Designing a minibinder against a Paramecium autophagy-related protein

The target was an autophagy-related protein from Paramecium, and the sequence used may represent just one domain of it.

Target sequence: MQTSLTYSLGLKNDSNYQFLTKHTLAKRKELSDKYNNGQQVAVICEPHRLYRQAWAGAGPQLPTLVCVFSKKDPVSSIFQTLKAKLKINQETTLYLLCNNYILQYEQSIGQVYDKYKNHDDGLLYIKYSSQETFGN

Starting design, a helical minibinder of 80 residues: SKEEEELDKKAEIIANIFLTKKYYQKIPVYFSLIQEQYEDGKVSKKQIRLYKKIIRLLLKKIKDKRIRKALKKVLKILSQ

Predicted complex (target, then binder):
Amino acid sequence: MQTSLTYSLGLKNDSNYQFLTKHTLAKRKELSDKYNNGQQVAVICEPHRLYRQAWAGAGPQLPTLVCVFSKKDPVSSIFQTLKAKLKINQETTLYLLCNNYILQYEQSIGQVYDKYKNHDDGLLYIKYSSQETFGN
Amino acid sequence: SKEEEELDKKAEIIANIFLTKKYYQKIPVYFSLIQEQYEDGKVSKKQIRLYKKIIRLLLKKIKDKRIRKALKKVLKILSQ
């Protein structure tokens, strides 16, 4: 098993998603039952806390999105979908994080799902942020 | 001490990984996550020592102003 840089740094997992507090377990299971199967998965995409903080007051609140992807698709499909739905400049670099692990473009969504799914509801949770959020 | 030598070795390994093509541009992301966990009270004193060692090693080699600014900001915060 390859050790990620997140693990080597001793960064703790962050499984705290606003969706978990805003929706009951029953509601979240309904989404999983509706959209998940052997070929596709529902992915909950919400803004990272630092991105929400940097965005505060700059415009409409950054949305939480429920997106469905084929398990065979690469993670780059999530980047493309988010840029389109958020109307973000194609030149803007986004980062996607699962529990503080930075996702790589080439990973399959099925591999990410198997590794990081929420065991209680069966959904995959990610946080999105722009590169410009970090380092300021 | 033996503990400090182990931290120095670990810091050197991690700094060298950050200097690779794969991770160089991600330095600000990782240190922003470190800052967030520090501010949340989730970072131990040993981790603070490690992070400071990594930042100092990186600052010796990195000339990129944006990355240096990010590293200096976190170093200052961890030194409070």
């Amino acid at each position: 098993m390859q050790t990620s840089l997140t693990y080597s740094l001793g960064l703790k997992n962050d499984s705290n998603y606003q969706f978990l507090t805003k929706h009951t377990l029953a509601k979240r299971k309904e989404l999983s039952d509706k959209y998940n199967n052997g070929q596709q998965v529902a992915v909950i995409c919400e803004p990272h806390r630092l991105y929400r903080q940097a965005w505060a007051g700059a415009g409409p609140q950054l949305p939480t999105l429920v997106c469905v992807f084929s398990k065979k698709d690469p993670v780059s499909s999530i980047f493309q979908t988010l840029k389109a739905k958020l109307k973000i400049n194609q030149e803007t670099t986004l980062y996607l994080l699962c529990n503080n692990y930075i996702l790589q473009y080439e990973q399959s969504i099925g591999q990410v799902y198997d590794k990081y799914k929420n065991h209680d509801d069966g959904l995959l949770y990610i946080k999105y942020s722009s590169q410009e959020t970090f380092g300021n | 001490s033996k503990e400090e030598e182990e931290l120095d070795k670990k810091a050197e390994i991690i700094a060298n990984i950050f200097l690779t093509k794969k991770y160089y541009q991600k330095i600000p992301v990782y240190f922003s996550l470190i800052q967030e966990q520090y501010e949340d009270g989730k970072v131990s004193k040993k981790q603070i020592r490690l992070y400071k060692k990594i930042i100092r090693l990186l600052l010796k080699k990195i000339k990129d102003k944006r990355i240096r600014k990010a590293l200096k900001k976190v170093l200052k915060i961890l030194s409070q």

The site on the target included a helix bearing Leu5, Ser8 and Leu9 and the loop after it, with Leu11 and Lys12. It extended over the strand residues Tyr95 and Leu97 and nearby Ile102, to Arg49 and Leu50 and to the tail of Phe134, Gly135 and Asn136. Every structure and binding effect described here was predicted by computation, and none was measured. Each step edited the working design, meaning the best binder so far, and was judged against it.

Step 1. The first edit was I14W, in the binder's first helix, where Ile14 lay against target Ser8 and Leu9. The modelled interface deteriorated severely, and the edit was dropped. The variant could not be placed reliably on the target. Tryptophan's broad, rigid ring was probably too large for the space between the two helices.

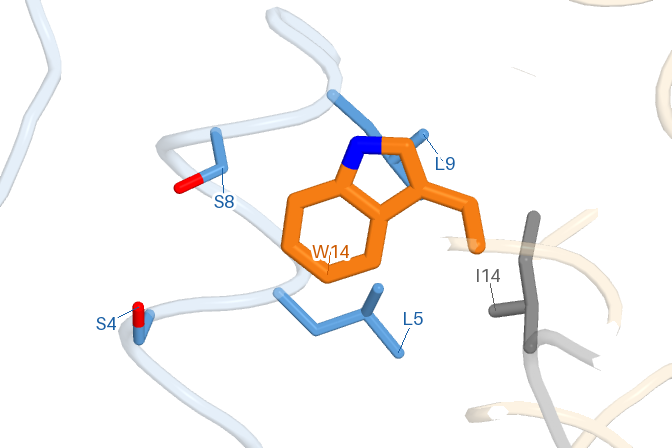
Close-up of I14W with target Ser4, Leu5, Ser8 and Leu9, showing the old side chain in gray, the new one in orange and the target's residues in blue. The close-ups each come from a single predicted structure, whose polar contacts are dashed; the text counts only contacts that most of the models share.

Step 2. V29L changed a valine in the second helix that rested on target Tyr95, Ile102 and Phe134. This was predicted to be helpful, and it entered the working design. Leu29 kept the same partners, while binder Lys26 gained contact with target Ile102 and lost a hydrogen bond to target Gln104. Leucine reaches farther than valine and suits a helix better, so it may have filled this hydrophobic patch more comfortably.

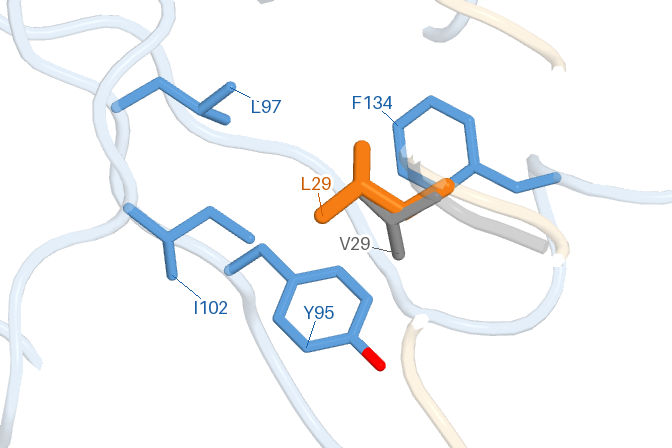
Close-up of V29L with target Tyr95, Leu97, Ile102 and Phe134.

Step 3. I17V+I34Y altered Ile17, which touched target Leu5 from the first helix, and Ile34, which met target Leu9 and Leu11 from the second. The pair was predicted to be very harmful and was discarded. No dependable binding arrangement emerged. Tyrosine may have crowded the leucines, although the shortening at position 17 could also have contributed.

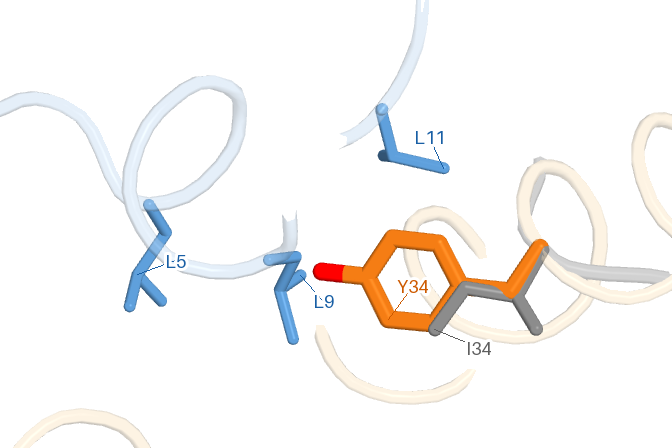
Close-up of I34Y, laid onto the earlier design's pose, with target Leu5, Leu9 and Leu11.

Step 4. Next came Y51I+K73R. Tyr51, in the third helix, leaned on target Leu9 and hydrogen-bonded to its backbone, while Lys73, in the fourth, did the same with target Asn136. The modelled interface deteriorated sharply, so neither edit was kept. Ile51 still touched Leu9 but had no hydroxyl for the bond, and Arg73 bonded to the backbone of Phe134 instead. Binder Gln47 also lost its bond to target Gly10. Contacts gained elsewhere apparently did not make up for the disturbed backbone bonds.

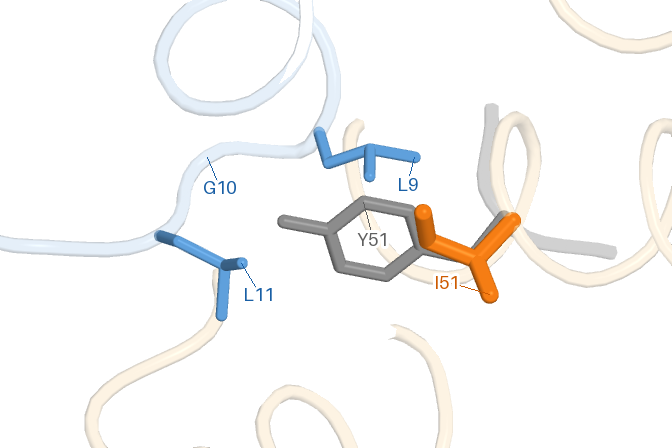
Close-up of Y51I with target Leu9, Gly10 and Leu11.

Step 5. A70N put a polar amide in the fourth helix, where Ala70 sat against target Gly135. The modelled interface improved, and the edit was carried forward. Asn70 touched the same glycine and formed no new hydrogen bond to it. An amide may suit the exposed backbone of the tail, but the contacts did not explain the gain.

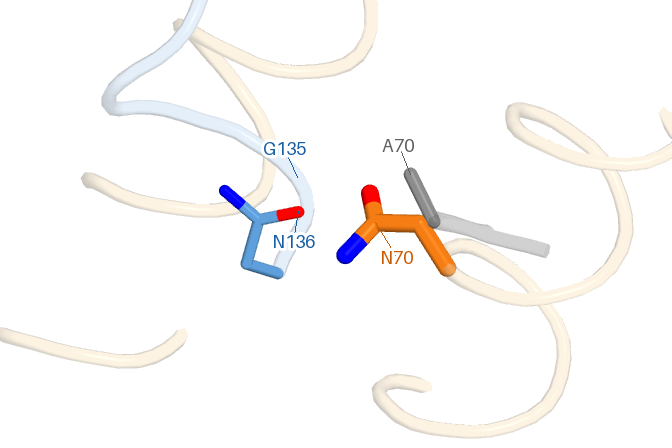
Close-up of A70N with target Gly135 and Asn136.

Step 6. L33F+E36F introduced aromatic rings into the second helix. Leu33 had been touching target Leu11 and Asn100, and Glu36 had lain along target Arg49, forming a salt bridge. The combination was predicted to be strongly harmful and was rejected. The binder's position became uncertain. Rigid rings a helical turn apart may have overfilled this face, though neither was tested alone.

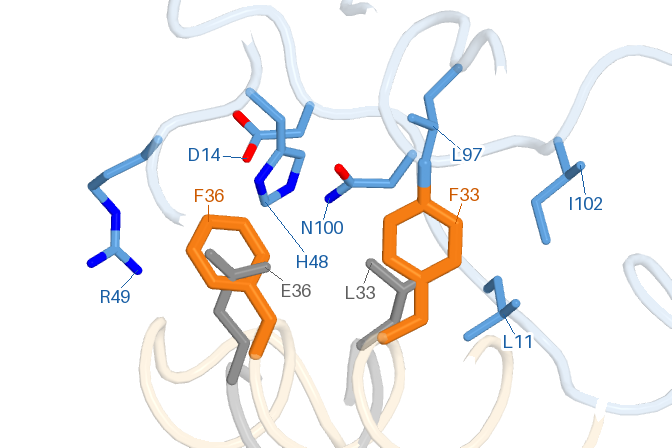
Close-up of L33F+E36F with target residues including Leu11, His48, Arg49, Leu97, Asn100 and Ile102.

Step 7. L29V restored valine where Leu29 contacted target Tyr95, Ile102 and Phe134. The modelled interface deteriorated, and leucine stayed. Val29 reached the same residues and binder Leu33 picked up target Leu97, but binder Lys26 lost target Ile102. This mirrored step 2 and suggested that side chains with identical partners can still differ in how well they fit.

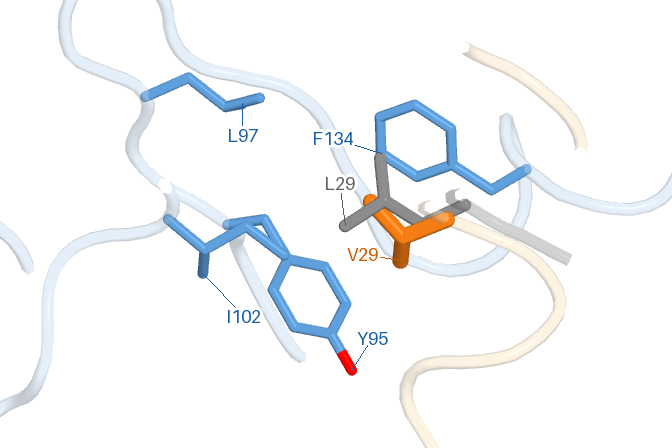
Close-up of L29V with target Tyr95, Leu97, Ile102 and Phe134.

Step 8. In the second helix, Q37W replaced a glutamine that lay against target Leu11 and Lys12 and hydrogen-bonded to the Lys12 backbone. The edit was predicted to be highly harmful and was set aside. Trp37 touched both residues but lacked the bond, and binder Lys26 came away from target Tyr95 and Ile102. The loop seemed to need a slender polar partner, and the ring may also have shifted the helix.

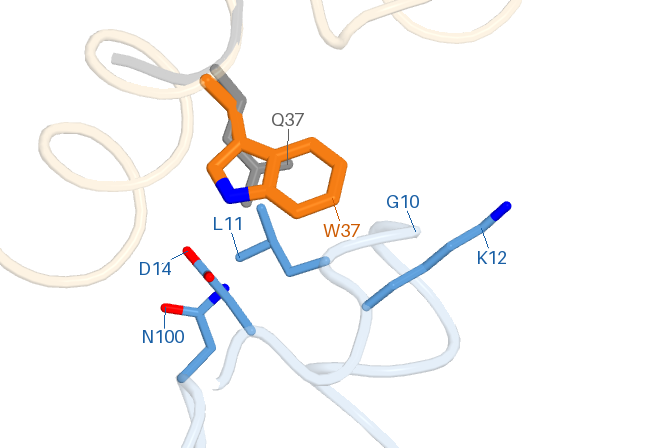
Close-up of Q37W with target Gly10, Leu11, Lys12, Asp14 and Asn100.

Step 9. P28F+K42L changed Pro28, which met target Phe134 from early in the second helix, and Lys42, a loop residue that only grazed target Lys12. A large deterioration of the modelled interface followed, and both edits were dropped. Phe28 reached Phe134 and Gly135, while Leu42 remained marginal. Binder Asn70 lost Gly135, and binder Leu33 lost target Asn100. The new ring may have displaced the tail, but its effect could not be separated from that of K42L.

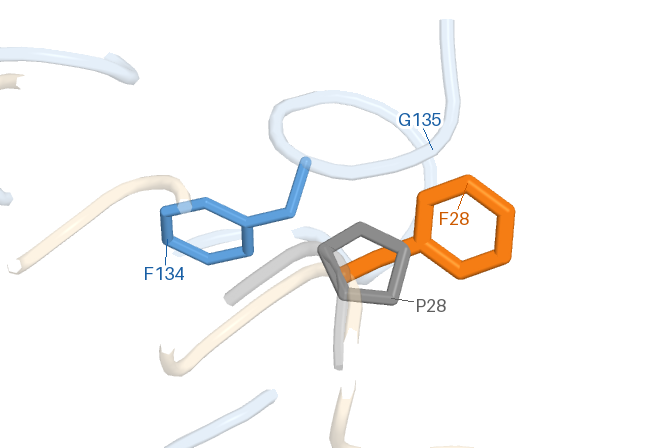
Close-up of P28F with target Phe134 and Gly135.

Step 10. Y30E placed an acid in the second helix, where Tyr30 bridged target Leu5, Leu9 and Ile102. It was predicted to be very harmful and was not retained. No trustworthy complex was obtained. The edit removed a broad ring from hydrophobic surroundings and probably demanded the costly burial of a charge.

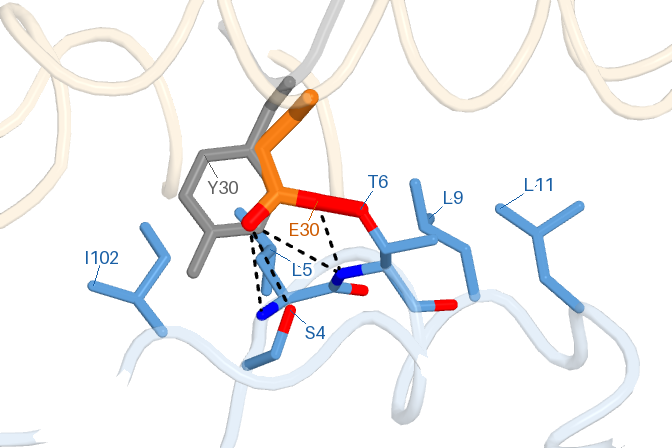
Close-up of Y30E with target Ser4, Leu5, Thr6, Leu9, Leu11 and Ile102.

Step 11. K26W+S32Q also concerned the second helix. Lys26 lay across target Tyr95 and Ile102, while Ser32 touched target Phe134 and hydrogen-bonded to the Gly135 backbone. The modelled interface deteriorated greatly, leaving the working design unchanged. Trp26 kept the lysine's partners, but Gln32 left the tail for target Leu50, and binder Asp40 lost its salt bridge with target Arg49. Glutamine may have been too long for the serine's role, though the tryptophan could have shared the blame.

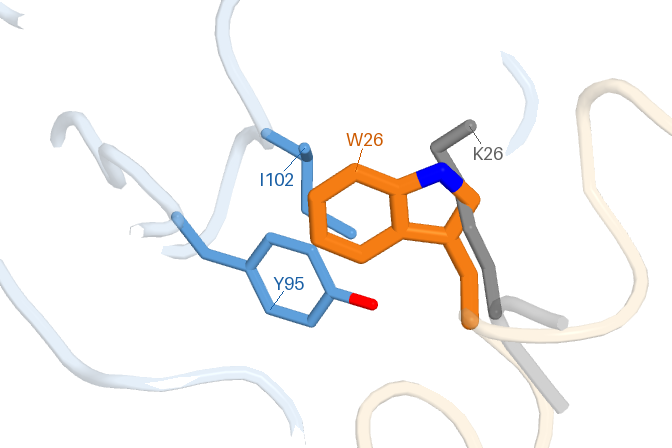
Close-up of K26W with target Tyr95 and Ile102.

Step 12. F18I+Y30N exchanged two aromatics: Phe18 in the first helix, which covered target Leu5 and Leu9, and Tyr30, which shared those leucines and reached Ile102. The pair was predicted to be severely harmful and was discarded. The model found no convincing placement for the binder. Smaller side chains, one of them polar, probably left the leucines poorly covered.

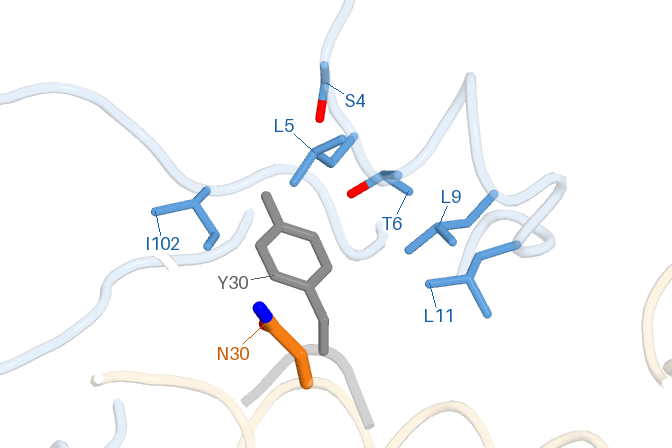
Close-up of Y30N, laid onto the earlier design's pose, with target Ser4, Leu5, Thr6, Leu9, Leu11 and Ile102.

Step 13. I14K put a long, charged side chain where Ile14 met target Ser8 and Leu9. The modelled interface deteriorated badly, so isoleucine remained. Lys14 touched the same residues, but binder Ile34 lost target Leu9, and binder Leu33 traded target Leu11 and Asn100 for Leu97. Together with step 1, this suggested that the position needed a side chain both compact and nonpolar.

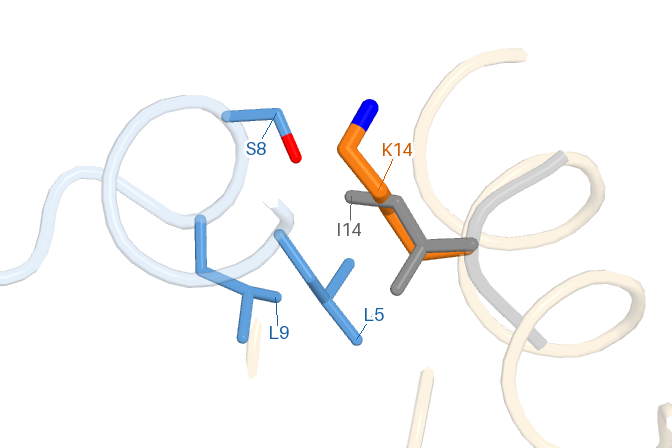
Close-up of I14K with target Leu5, Ser8 and Leu9.

Step 14. I17V+Q25P shortened Ile17, next to target Leu5, and replaced Gln25, which scarcely reached target Tyr95 from the second helix. The pair was predicted to be harmful and was not adopted. Val17 and Pro25 had the same contacts as their predecessors, so the cause was unclear. Looser packing or a constrained backbone were both possible. Because this variant still had a defined pose, I34Y became the likelier source of the disruption in step 3.

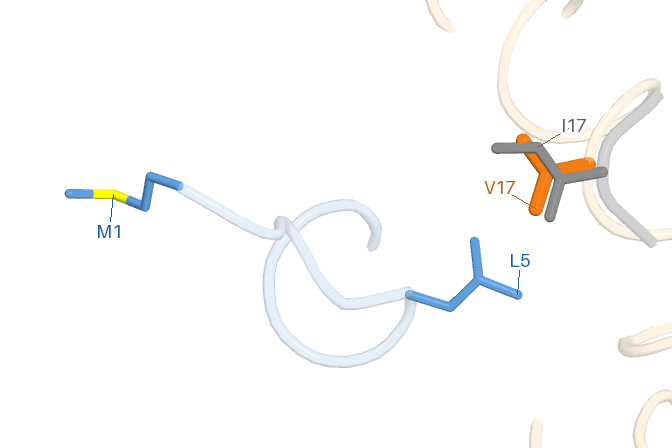
Close-up of I17V with target Met1 and Leu5.

Step 15. Y30A cut back to a methyl group the tyrosine that spanned target Leu5, Leu9 and Ile102. The modelled interface deteriorated drastically, and Tyr30 was kept. Again the binder had no reliable position. Since alanine adds no charge, losing the tyrosine side chain appeared sufficient to do the damage, probably by leaving a cavity.

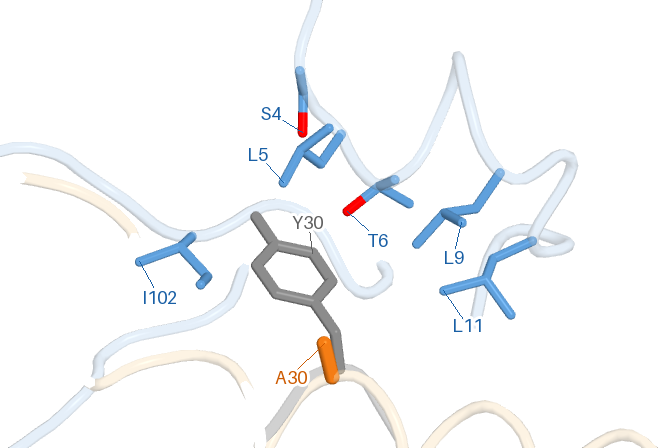
Close-up of Y30A, laid onto the earlier design's pose, with target Ser4, Leu5, Thr6, Leu9, Leu11 and Ile102.

Step 16. Y23H+E36L changed Tyr23, a loop residue resting on target Leu5, and Glu36, the salt-bridge partner of target Arg49. Together they were predicted to be helpful, and both joined the working design. His23 still touched Leu5. Leu36 gave up the salt bridge but lay against both Arg49 and Leu50. Nonpolar contact with that leucine and the arginine's hydrocarbon stem may have outweighed an exposed charge pair, although His23 could also have supplied the gain.

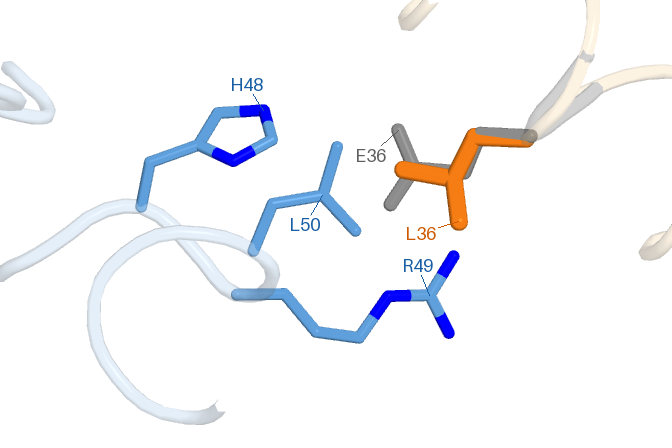
Close-up of E36L with target His48, Arg49 and Leu50.

Step 17. F18L+L36E replaced Phe18, on target Leu5 and Leu9, and returned glutamate to the place where Leu36 met target Arg49 and Leu50. The modelled interface deteriorated markedly, and the pair was rejected. Glu36 regained its salt bridge and hydrogen-bonded to target His48, but Leu18 hardly reached Leu5 and had lost Leu9. Binder Lys10 and Ser32 lost their bonds to the target backbone, and binder Ile14 lost Leu9. The recovered polar contacts apparently could not offset the poorer packing.

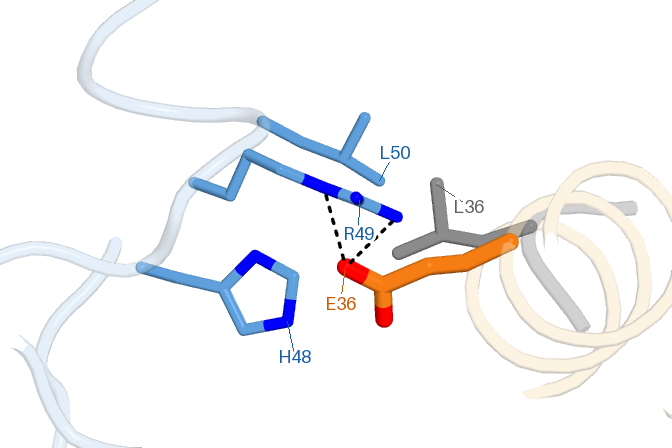
Close-up of L36E with target His48, Arg49 and Leu50.

Step 18. F18D substituted a short acid for the ring lying on target Leu5 and Leu9. The edit was predicted to be extremely harmful and was dropped. No credible pose remained. Aspartate probably failed to cover the leucines and brought a charge close to them, in keeping with the poor showing of the other variants that lacked this ring.

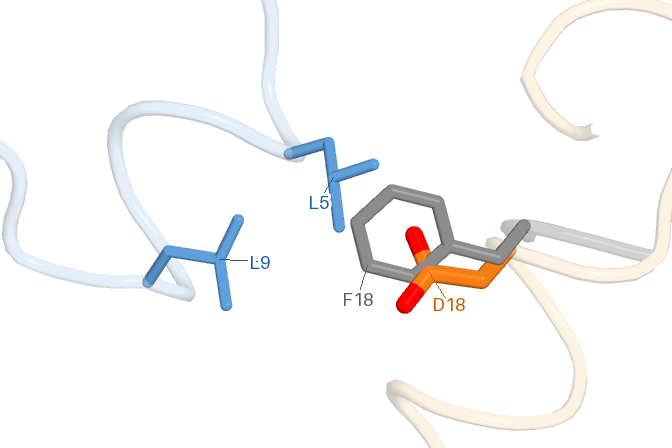
Close-up of F18D with target Leu5 and Leu9.

Step 19. I14M+Y30F made two conservative substitutions. Ile14 touched target Ser8 and Leu9, and Tyr30 now contacted target Leu5, Thr6, Leu9 and Ile102. The modelled interface deteriorated steeply, and neither edit was kept. The binder could not be positioned with confidence. Flexible methionine may have fitted less well than branched isoleucine, or the tyrosine hydroxyl may have mattered, though it had shown no hydrogen bond to the target.

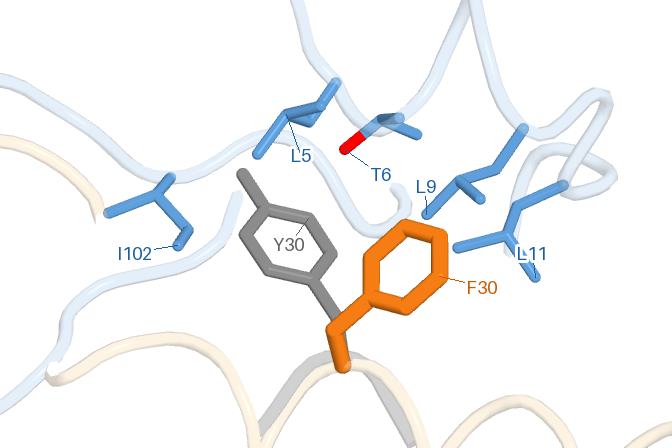
Close-up of Y30F, laid onto the earlier design's pose, with target Leu5, Thr6, Leu9, Leu11 and Ile102.

The best design overall was the one reached in step 16, carrying Y23H+V29L+E36L+A70N. Its modelled interface was greatly improved over the start and was predicted with confidence.

Final design: SKEEEELDKKAEIIANIFLTKKHYQKIPLYFSLIQLQYEDGKVSKKQIRLYKKIIRLLLKKIKDKRIRKNLKKVLKILSQ

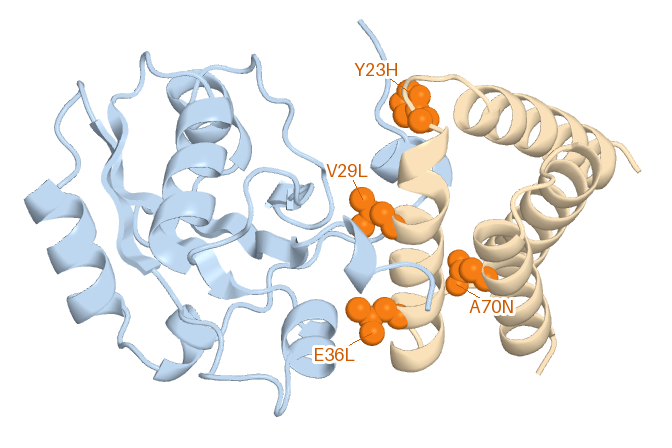
The whole final complex, with the target in pale blue, the binder in pale orange and the side chains that differ from the start as orange spheres.

For this target, the predictions favored close hydrophobic cover of Leu5 and Leu9. The binder supplied it with compact, branched Ile14 and the rings of Phe18 and Tyr30, supported by Ile17 and Ile34. On the target patch of Tyr95, Ile102 and Phe134, they preferred leucine to valine at binder position 29. They also favored Asn70 beside target Gly135 and, as a pair, His23 on target Leu5 with Leu36 on target Arg49 and Leu50.

Around this core, the favored design kept polar side chains that could bond to the target's backbone: binder Gln37 to Lys12, Tyr51 to Leu9, Ser32 to Gly135 and Lys73 to Asn136. Only Gln37 among these was tested alone. The predictions argued against charge at binder positions 14, 18 and 30, against shrinking the rings at 18 and 30, and against tryptophan at 14 or 37. With less certainty, because the edits came in pairs, they also discouraged adding aromatic bulk elsewhere along the second helix.